# Redesigning a nanobody against a ferric uptake regulator family protein

The starting design is a nanobody that sits across a helix, a strand and an adjoining loop of its target, a ferric uptake regulator family protein.

Target sequence: METGSLLSEFFRAIQNNPCIGPSHVSFYAALIELQKEKGYKEPIVIKRIEVMSMARIAGISTYHRLLKDLVAGGYIRYEARFDRKGSRVYL

Starting nanobody: QVQLVETGGGLVQAGGSLRLSCAASGNISSINPMGWFRQAPGKQRELVAAISRSGRPEYADSVKGRFTISRDNTKGSVYLQMNSLKPEDTAVYYCAAIALLDDDPEEQYWGRGTQVTVSS

Computed backbone of the complex, before any changes:
């Protein structure tokens, strides 16, 4: 899967959603990069600290808000886990 | 907020079957995953089975092949079909869920539990 294709599709998908701003784009881009680092696998298994570090998100509450907005908008699917081994994300 | 209510527990003979049900109410569209934990007297609460919103199940090794988890996303319900029950399965079974809410998308919710007793 081409990294540029994912980002292009994301920008098309958000064109009419004013709730999606620069921080959401940074978050999504971090997910694309993490997918690459983890072997282009789906789902991507992530931990909060990995995404926050790469996307330059300083606050946990900001992280949760951005995550929620991306899920609510249908741009990603997100599956938490009871065992805390990392959450699953589908782009 | 999410509330969880379990039903279906009871007394059953070894080798028998039970089906547990859990109904979620409140903001059920944000729930992912749902699952079942159990706690026997004097033991720690342990995960029995979990299921994602897409229907992907996971099981504890001790119940694989005997228990089946399923969910109805529209009703916000999760079910645990327990077959080939053993006395070791005797426990209080708790429904659990994680919800993606404004405050904390990883908050865990628990039901009150339902007793399952397997007699030899």
């Amino acid at each position: 899967m081409e990294t540029g294709s994912l980002l292009s599709e994301f920008f098309r998908a958000i064109q009419n959603n004013p709730c999606i701003g620069p921080s959401h784009v940074s978050f999504y881009a971090a997910l694309i990069e993490l997918q690459k680092e983890k072997g282009y696998k789906e789902p991507i298994v992530i931990k909060r600290i990995e995404v926050m570090s790469m996307a330059r998100i300083a606050g946990i509450s900001t992280y949760h808000r951005l995550l929620k907005d991306l899920v609510a908008g249908g741009y990603i699917r997100y599956e938490a886990r009871f065992d805390r081994k990392g959450s699953r994300v589908y782009l | 907020q999410v509330q969880l209510v379990e039903t279906g527990g009871g007394l059953v003979q070894a080798g028998g079957s039970l089906r547990l049900s859990c109904a979620a109410s409140g903001n059920i569209s944000s729930i992912n995953p749902m699952g079942w934990f159990r706690q026997a007297p004097g033991k720690q609460r342990e995960l029995v089975a979990a299921i994602s919103r897409s229907g992907r199940p996971e099981y504890a090794d001790s119940v694989k092949g005997r228990f089946t988890i399923s969910r109805d996303n529209t009703k916000g319900s999760v079910y645990l079909q327990m077959n080939s029950l053993k006395p070791e399965d005797t426990a209080v079974y708790y429904c659990a869920a994680i919800a993606l809410l404004d405050d904390d998308p990883e908050e865990q919710y628990w039901g009150r539990g339902t007793q399952v007793t397997v007699s030899s």

Residues are numbered sequentially along each chain, not by an antibody scheme. The nanobody's Pro33, Phe37, Ala50, Ala96 and Ile98 gather around Phe82 in the target's loop. CDR1 meets the target strand at Tyr78 and Glu79, CDR2 faces the target's Arg81 and Arg88, and CDR3 reaches over to the helix.

Every structure and binding effect here, however plausible, is computed rather than measured. Each mutant is built on and compared with the incumbent, the best design so far.

1. We begin with p.Met34Val, p.Ala97Val, p.Leu100Ser and p.Glu106Gln. Met34 and Ala97 graze target Phe82. In CDR3, Leu100 rests on target Leu67, Val71 and Tyr78, and Glu106 hydrogen-bonds to that tyrosine. Is this mutant predicted to be a stronger or weaker binder than the starting design? Weaker, and it has no reliable pose. Putting a small polar serine on a hydrophobic patch may be costly, though any of the mutations could contribute.

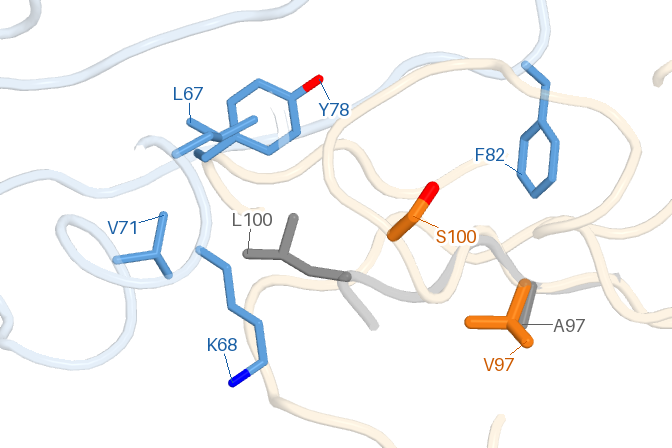
Mutations p.Leu100Ser and p.Ala97Val overlaid on the starting pose, with old side chains gray, new ones orange, and target Leu67, Val71, Tyr78 and Phe82 blue. Here and below, any dashes link polar atoms that lie close in one sampled model; a bond that most other predictions lack is treated as absent in the text.

2. Next come p.Gly35Leu, p.Arg56Glu, p.Asp104Pro and p.Gln108Glu. Arg56 in CDR2 sits near the like-charged target Arg88. Gly35 and Gln108 skim target Phe82, Gln108 also reaches target Arg84, and Asp104 brushes target His64. Do these mutations leave predicted binding unchanged? No, it drops steeply, and the placement becomes uncertain. Leucine may crowd the space around Phe82, outweighing any relief from charge repulsion.

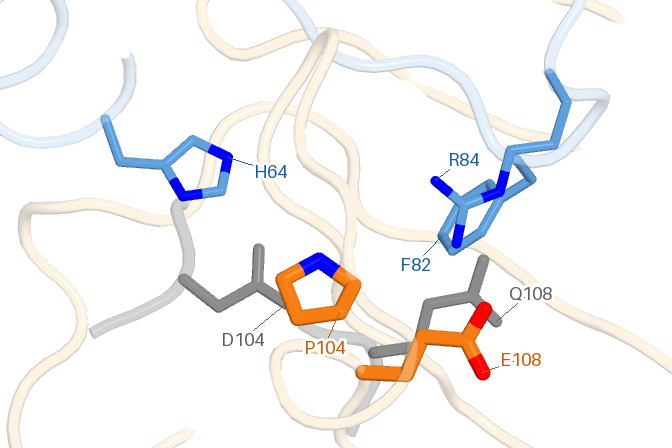
Mutations p.Gln108Glu and p.Asp104Pro overlaid on the starting pose, near target His64, Phe82 and Arg84.

3. This mutant combines p.Asn32Phe, p.Ser54Arg, p.Glu58Gln and p.Ile98Tyr. Asn32 in CDR1 hydrogen-bonds to the backbone of target Tyr78, and Ser54 grazes target Arg77 and Glu79. Glu58 forms salt bridges with target Arg81 and Arg88, while Ile98 lies against the target loop from Ala80 to Phe82. Is it worth pursuing for binding? No, it is predicted to bind far worse, with no dependable pose. Added bulk and the loss of polar anchors are both plausible causes.

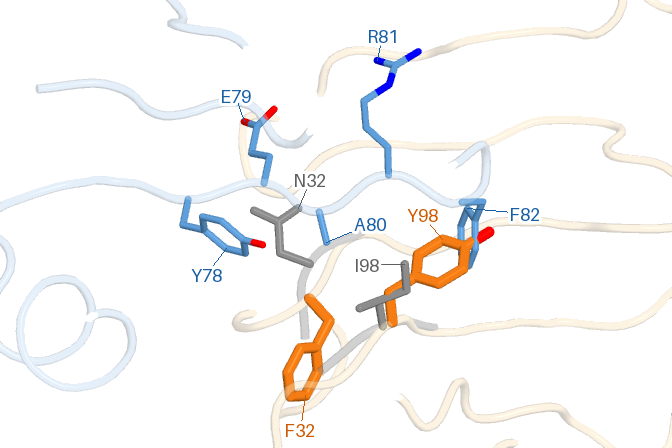
Mutations p.Ile98Tyr and p.Asn32Phe overlaid on the starting pose, along target Tyr78 to Phe82.

4. Consider p.Arg56Tyr, p.Leu101Ile, p.Asp104Asn and p.Pro105Ile. Arg56 neighbours target Arg88. On the target helix, Pro105 leans on His64, Asp104 brushes it, and Leu101 just reaches Lys68. Should we expect a stronger or weaker binder than the incumbent? Weaker. The modelled complex is too uncertain to show new contacts, and the old ones offer no clear explanation.

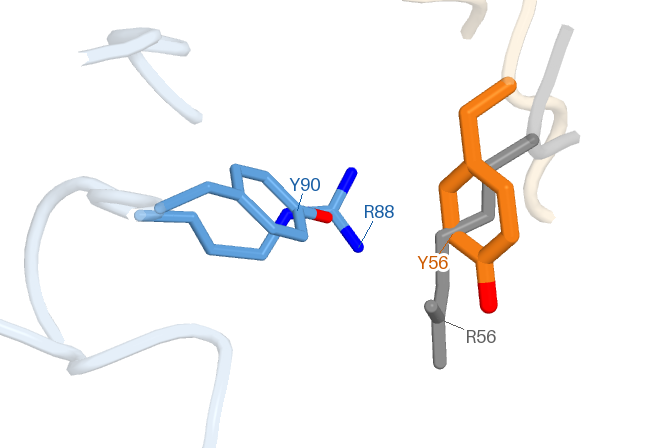
Mutation p.Arg56Tyr beside target Arg88 and Tyr90.

5. The mutation p.Arg53Pro replaces a CDR2 residue that has no lasting contact with the target. Does it leave predicted binding unchanged? No, binding goes up, and this mutant becomes the incumbent. Pro53 settles against target Glu79, and the binder's Asn32 gains a hydrogen bond to the backbone of target Ala80, although Leu100 leaves target Leu67 and Val71. Proline restricts backbone motion, so it may hold CDR2 in a shape that suits the strand.

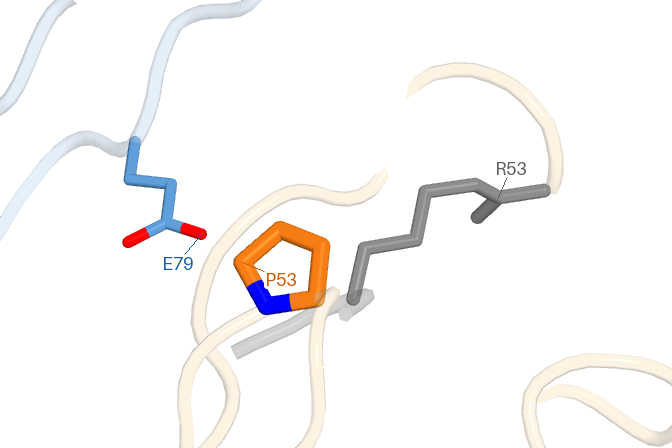
Mutation p.Arg53Pro beside target Glu79.

6. One position along, p.Ser54Asn replaces a serine that now hydrogen-bonds to target Glu79. Is this mutant worth pursuing? Not for binding, which is predicted to stay about the same, so the incumbent remains. Asn54 only skims target Arg77 and Glu79, while the binder's Ser52 moves against Glu79. The lost bond and the new packing may roughly cancel.

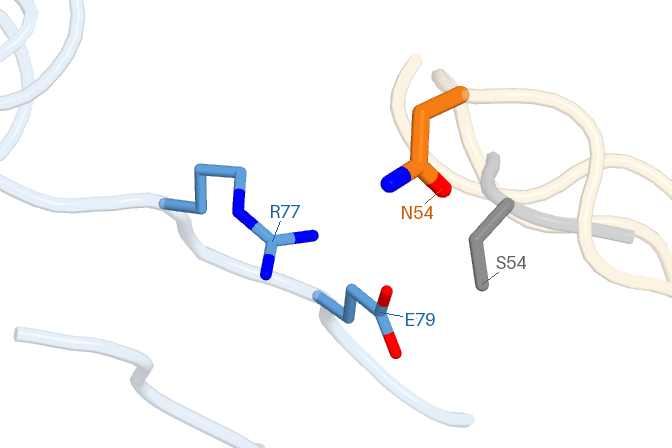
Mutation p.Ser54Asn near target Arg77 and Glu79.

7. In CDR1, p.Asn32Ile and p.Pro33Trp come together. Asn32 hydrogen-bonds to the target backbone at Tyr78 and Ala80, and Pro33 sits against target Ala80 and Phe82. Is the predicted binding stronger or weaker than the incumbent's? Much weaker, with no settled pose. Isoleucine's side chain cannot form hydrogen bonds, and tryptophan is probably too large for the space proline fills.

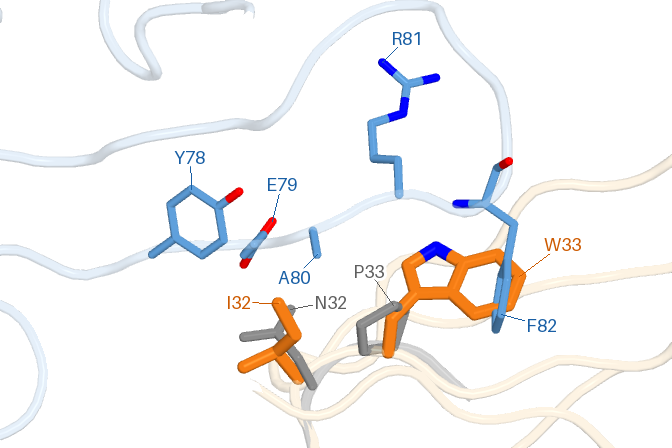
Mutations p.Pro33Trp and p.Asn32Ile overlaid on the incumbent's pose, along target Tyr78 to Phe82.

8. Now take p.Pro33Met, p.Arg56Glu, p.Glu58Trp and p.Ala97Met. Pro33 presses on target Phe82 and Ala97 grazes it. Arg56 lies near target Arg88, which pairs with Glu58, as does target Arg81. Do these mutations leave predicted binding unchanged? No, it falls sharply, and no convincing pose emerges. Longer side chains may crowd the target loop, and tryptophan cannot replace glutamate's salt bridges.

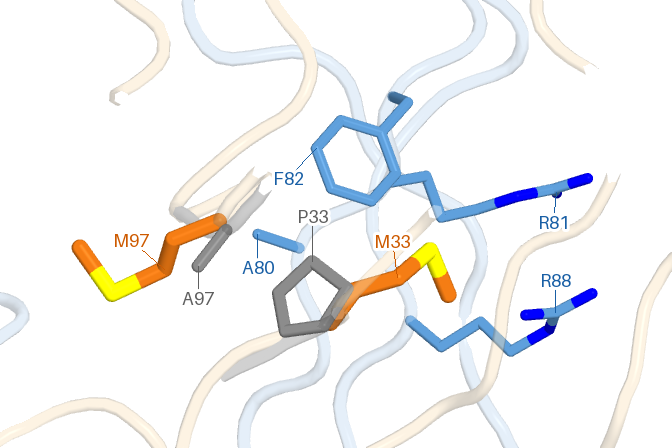
Mutations p.Pro33Met and p.Ala97Met overlaid on the incumbent's pose, with target Ala80, Arg81, Phe82 and Arg88.

9. The pair p.Pro33Trp and p.Glu58Gln alters the residue lying on target Ala80 and Phe82 and the one bridging target Arg81 and Arg88. Is this mutant worth pursuing for binding? No, computed binding is far worse, and the pose is unreliable. Glutamine keeps glutamate's shape but not its charge, and tryptophan adds considerable bulk. Each has already appeared in a much weaker mutant, but never alone, so either could be responsible.

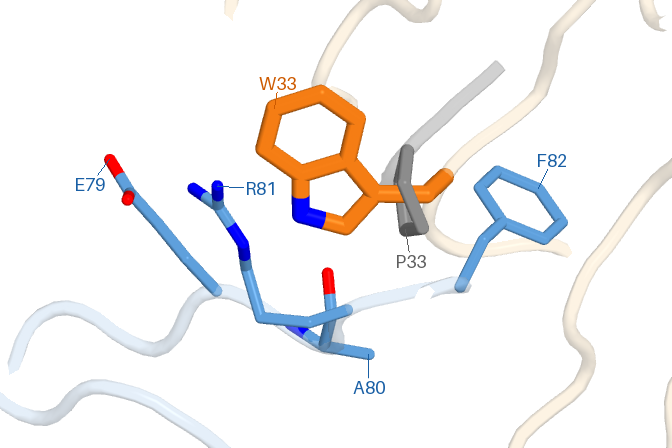
Mutation p.Pro33Trp beside target Glu79 to Phe82.

10. This mutant carries p.Asn32Gly, p.Ser52Val, p.Ser54Gly and p.Leu100Glu. Asn32 holds the target backbone at Tyr78 and Ala80, and Leu100 rests on target Tyr78. Ser54 hydrogen-bonds to target Glu79, which Ser52 lightly touches. Is it expected to bind more strongly or more weakly than the incumbent? More weakly, and its position on the target is unclear. The glycines remove hydrogen-bonding side chains and glutamate puts charge where leucine packed, so the strand probably has less holding it.

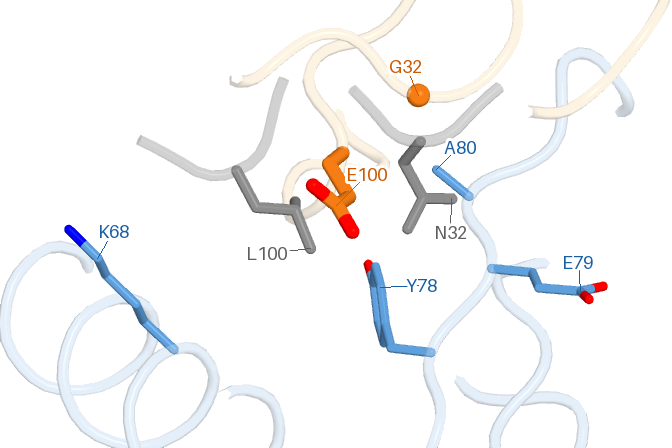
Mutations p.Asn32Gly and p.Leu100Glu with target Lys68, Tyr78, Glu79 and Ala80.

11. With p.Pro33Thr and p.Pro105Gly, we replace the CDR1 proline against target Ala80 and Phe82 and the CDR3 proline against target His64. Does this leave predicted binding unchanged? No, binding goes up, and both mutations pass into the new incumbent. Thr33 keeps the Phe82 contact and hydrogen-bonds to the backbone of Ala80. Gly105 only brushes His64, and the binder's Ser52 now packs against target Glu79. Threonine probably fits because it is compact and, unlike proline, can donate a hydrogen bond, though the glycine may contribute too.

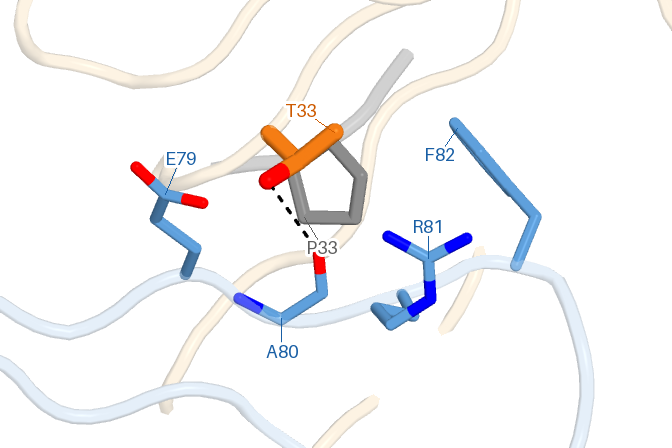
Mutation p.Pro33Thr beside target Glu79 to Phe82.

12. Next are p.Asn32Leu, p.Ser52Thr, p.Asp102Glu and p.Gln108Trp. Asn32 bonds to the target strand's backbone and Ser52 lies against target Glu79. In CDR3, Asp102 forms a salt bridge with target Lys68, and Gln108 skims target Phe82. Is this mutant worth pursuing for binding? No, it is predicted to bind worse. Leu32 touches target Tyr78 and Ala80 without hydrogen bonds, and Thr52 loses contact. Glu102 trades Lys68 for target His64 and Arg65, Trp108 covers target Phe82 and Arg84, and the binder's Glu58 loses its bridge to target Arg88. The new contacts apparently cannot repay the lost ones.

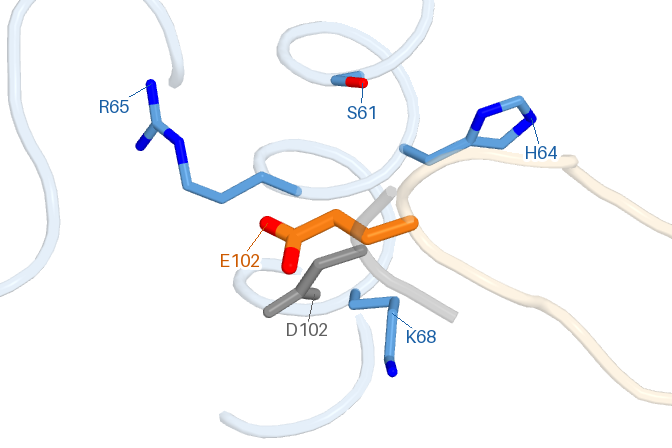
Mutation p.Asp102Glu near target Ser61, His64, Arg65 and Lys68.

13. In CDR3, p.Leu100Arg and p.Asp102Ala replace the leucine on target Tyr78 and the aspartate paired with target Lys68. Is the modelled binding stronger or weaker than the incumbent's? Weaker. Arg100 lies against Lys68 instead of Tyr78, and Ala102 makes no lasting contact. Taking an acid away from the lysine while bringing in another positive charge is a likely cause.

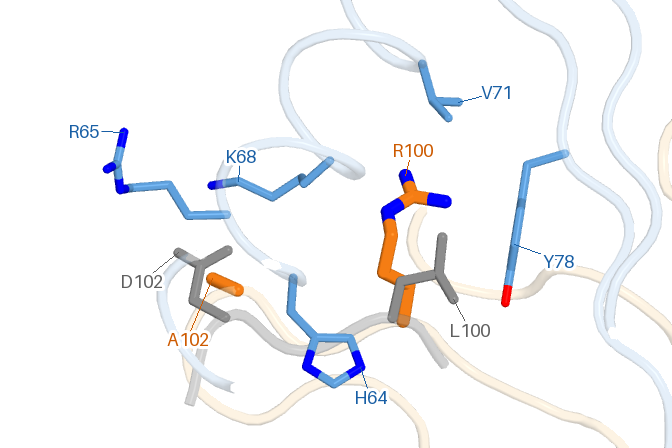
Mutations p.Leu100Arg and p.Asp102Ala with target His64, Arg65, Lys68, Val71 and Tyr78.

14. Here p.Asp102Ala accompanies p.Arg56Lys, p.Ala96Phe and p.Leu101Asp. Asp102 pairs with target Lys68, and Arg56 now bridges to target Glu79 while staying near target Arg88. Ala96 touches target Phe82, and Leu101 grazes target His64. Do these mutations leave predicted binding unchanged? Yes, roughly, so the incumbent stays. Lys56 hydrogen-bonds to target Tyr90, and Phe96 and the framework's Leu47 pack against Phe82. Thr33 loses Phe82, Glu58 loses Arg88, and positions 101 and 102 make little contact. Gains may offset losses, and the Lys68 salt bridge appears dispensable in this setting.

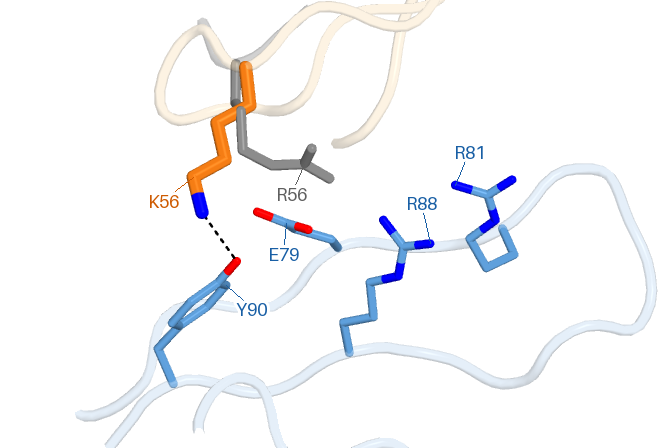
Mutation p.Arg56Lys among target Glu79, Arg81, Arg88 and Tyr90.

15. On its own, p.Asn32Gly removes the CDR1 side chain at the spot that hydrogen-bonds to the backbone of target Tyr78 and Ala80. Is this mutant worth pursuing for binding? No, it is computed to bind worse. Gly32 has no steady hold on the target, and the binder's Leu100 shifts from Tyr78 to target Leu67 and Lys68. This isolates the value of asparagine, whose amide can both donate and accept hydrogen bonds and probably anchors CDR1 to the strand.

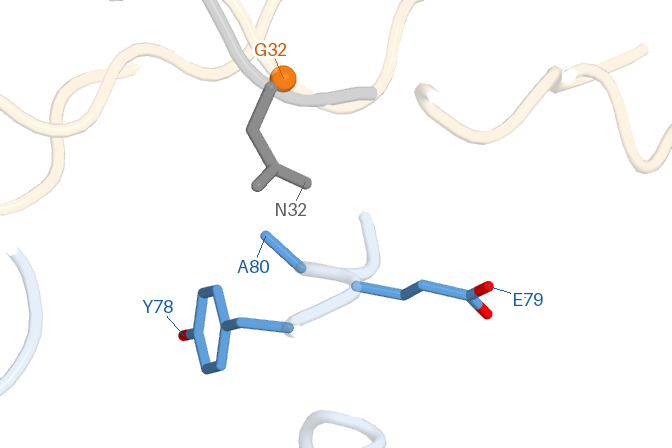
Mutation p.Asn32Gly beside target Tyr78, Glu79 and Ala80.

16. This mutant has p.Ser54Asn, p.Arg56Asn, p.Leu101Asp and p.Asp104Arg. Ser54 now only skims target Arg77 and Glu79, and Arg56 bridges to Glu79 close to the like-charged target Arg88. Leu101 brushes target His64, while Asp104 makes no lasting contact. Is it predicted to be a stronger or weaker binder than the incumbent? Stronger, and all four mutations carry forward. Asn54 and Asn56 both hydrogen-bond to Glu79, and Asn54 also rests on Arg77. Asp101 and Arg104 make little or no contact. Neutral amides may suit an acid flanked by arginines, engaging it without repelling them. Still, p.Ser54Asn alone made no clear difference earlier, and no single mutation can take the credit.

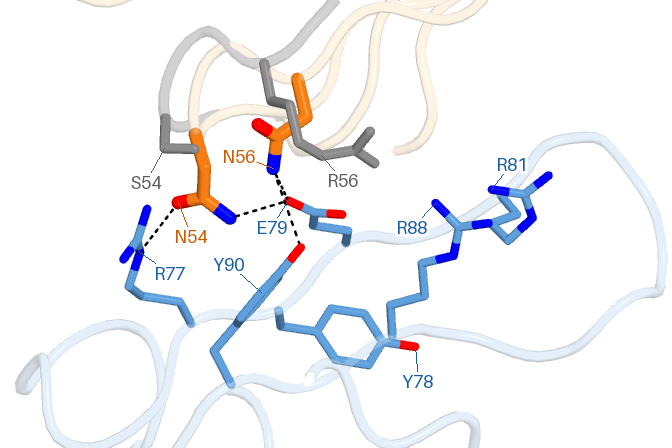
Mutations p.Arg56Asn and p.Ser54Asn with target Arg77, Glu79, Arg88 and Tyr90.

17. Now come p.Ser52Thr, p.Asn54Ile, p.Ala97Pro and p.Asp102Asn. Ser52 and Asn54 both hydrogen-bond to target Glu79, Ala97 grazes target Phe82, and Asp102 pairs with target Lys68. Do these mutations leave predicted binding unchanged? No, it goes down a long way, leaving no trustworthy pose. Isoleucine is a poor partner for a charged carboxylate, and proline may distort the strand leading into CDR3.

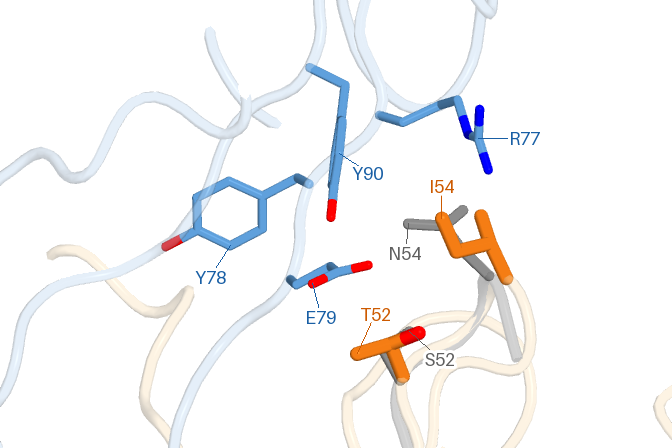
Mutations p.Asn54Ile and p.Ser52Thr overlaid on the incumbent's pose, near target Arg77, Tyr78, Glu79 and Tyr90.

18. The pair p.Ser52Thr and p.Leu100Pro changes a serine bonded to target Glu79 and the leucine resting on target Tyr78. Is this mutant worth pursuing for binding? No, the prediction is for weaker binding. Thr52 keeps serine's contacts, but Pro100 loses touch with the target. The binder's Asn54 also leaves target Arg77, and Glu58 loses its bridge to target Arg88. Proline may reshape CDR3 and shift the interface, although the threonine could share the blame.

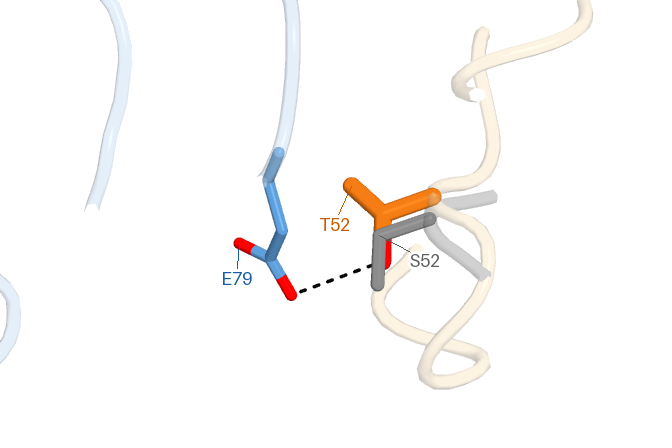
Mutation p.Ser52Thr beside target Glu79.

The best design overall is mutant 16, which carries p.Pro33Thr, p.Arg53Pro, p.Ser54Asn, p.Arg56Asn, p.Leu101Asp, p.Asp104Arg and p.Pro105Gly. It is predicted to bind far better than the starting design, with moderate confidence in the modelled interface.

Final nanobody: QVQLVETGGGLVQAGGSLRLSCAASGNISSINTMGWFRQAPGKQRELVAAISPNGNPEYADSVKGRFTISRDNTKGSVYLQMNSLKPEDTAVYYCAAIALDDDRGEEQYWGRGTQVTVSS

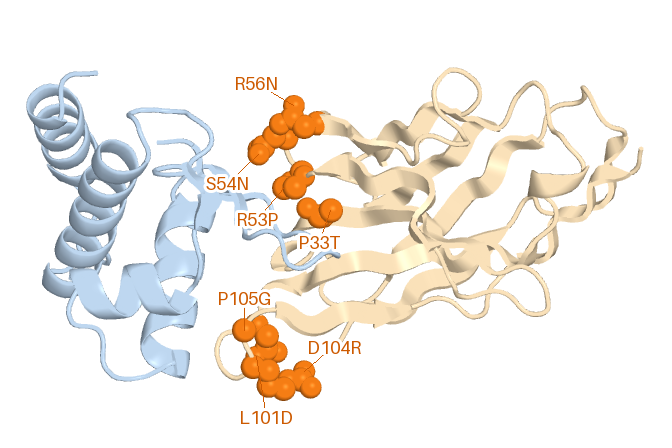
The final complex, with the target pale blue, the binder pale orange and the side chains that differ from the start as orange spheres.

So what does this target want from a binder? The predictions favor compact polar residues along its strand. Asn32 and Thr33 hydrogen-bond to the target backbone at Tyr78 and Ala80, while Ser52, Asn54 and Asn56 surround target Glu79, with proline at 53 perhaps steadying CDR2. Target Phe82 is best served by a mostly nonpolar cradle of Phe37, Ala50, Ala96 and Ile98. The best design also keeps Glu58 facing target Arg81 and Arg88, and Leu100 and Glu106 on target Tyr78. Its Asp102 pairs with target Lys68, though that contact seems more negotiable.

The predictions disfavor replacing Asn32, putting a large side chain at 33, removing the charge at 58, and swapping Leu100 for a polar residue, a charged one or proline. Only the lessons of Asn32 and Pro53 are backed by single mutations, so the others remain inferences from changes made together.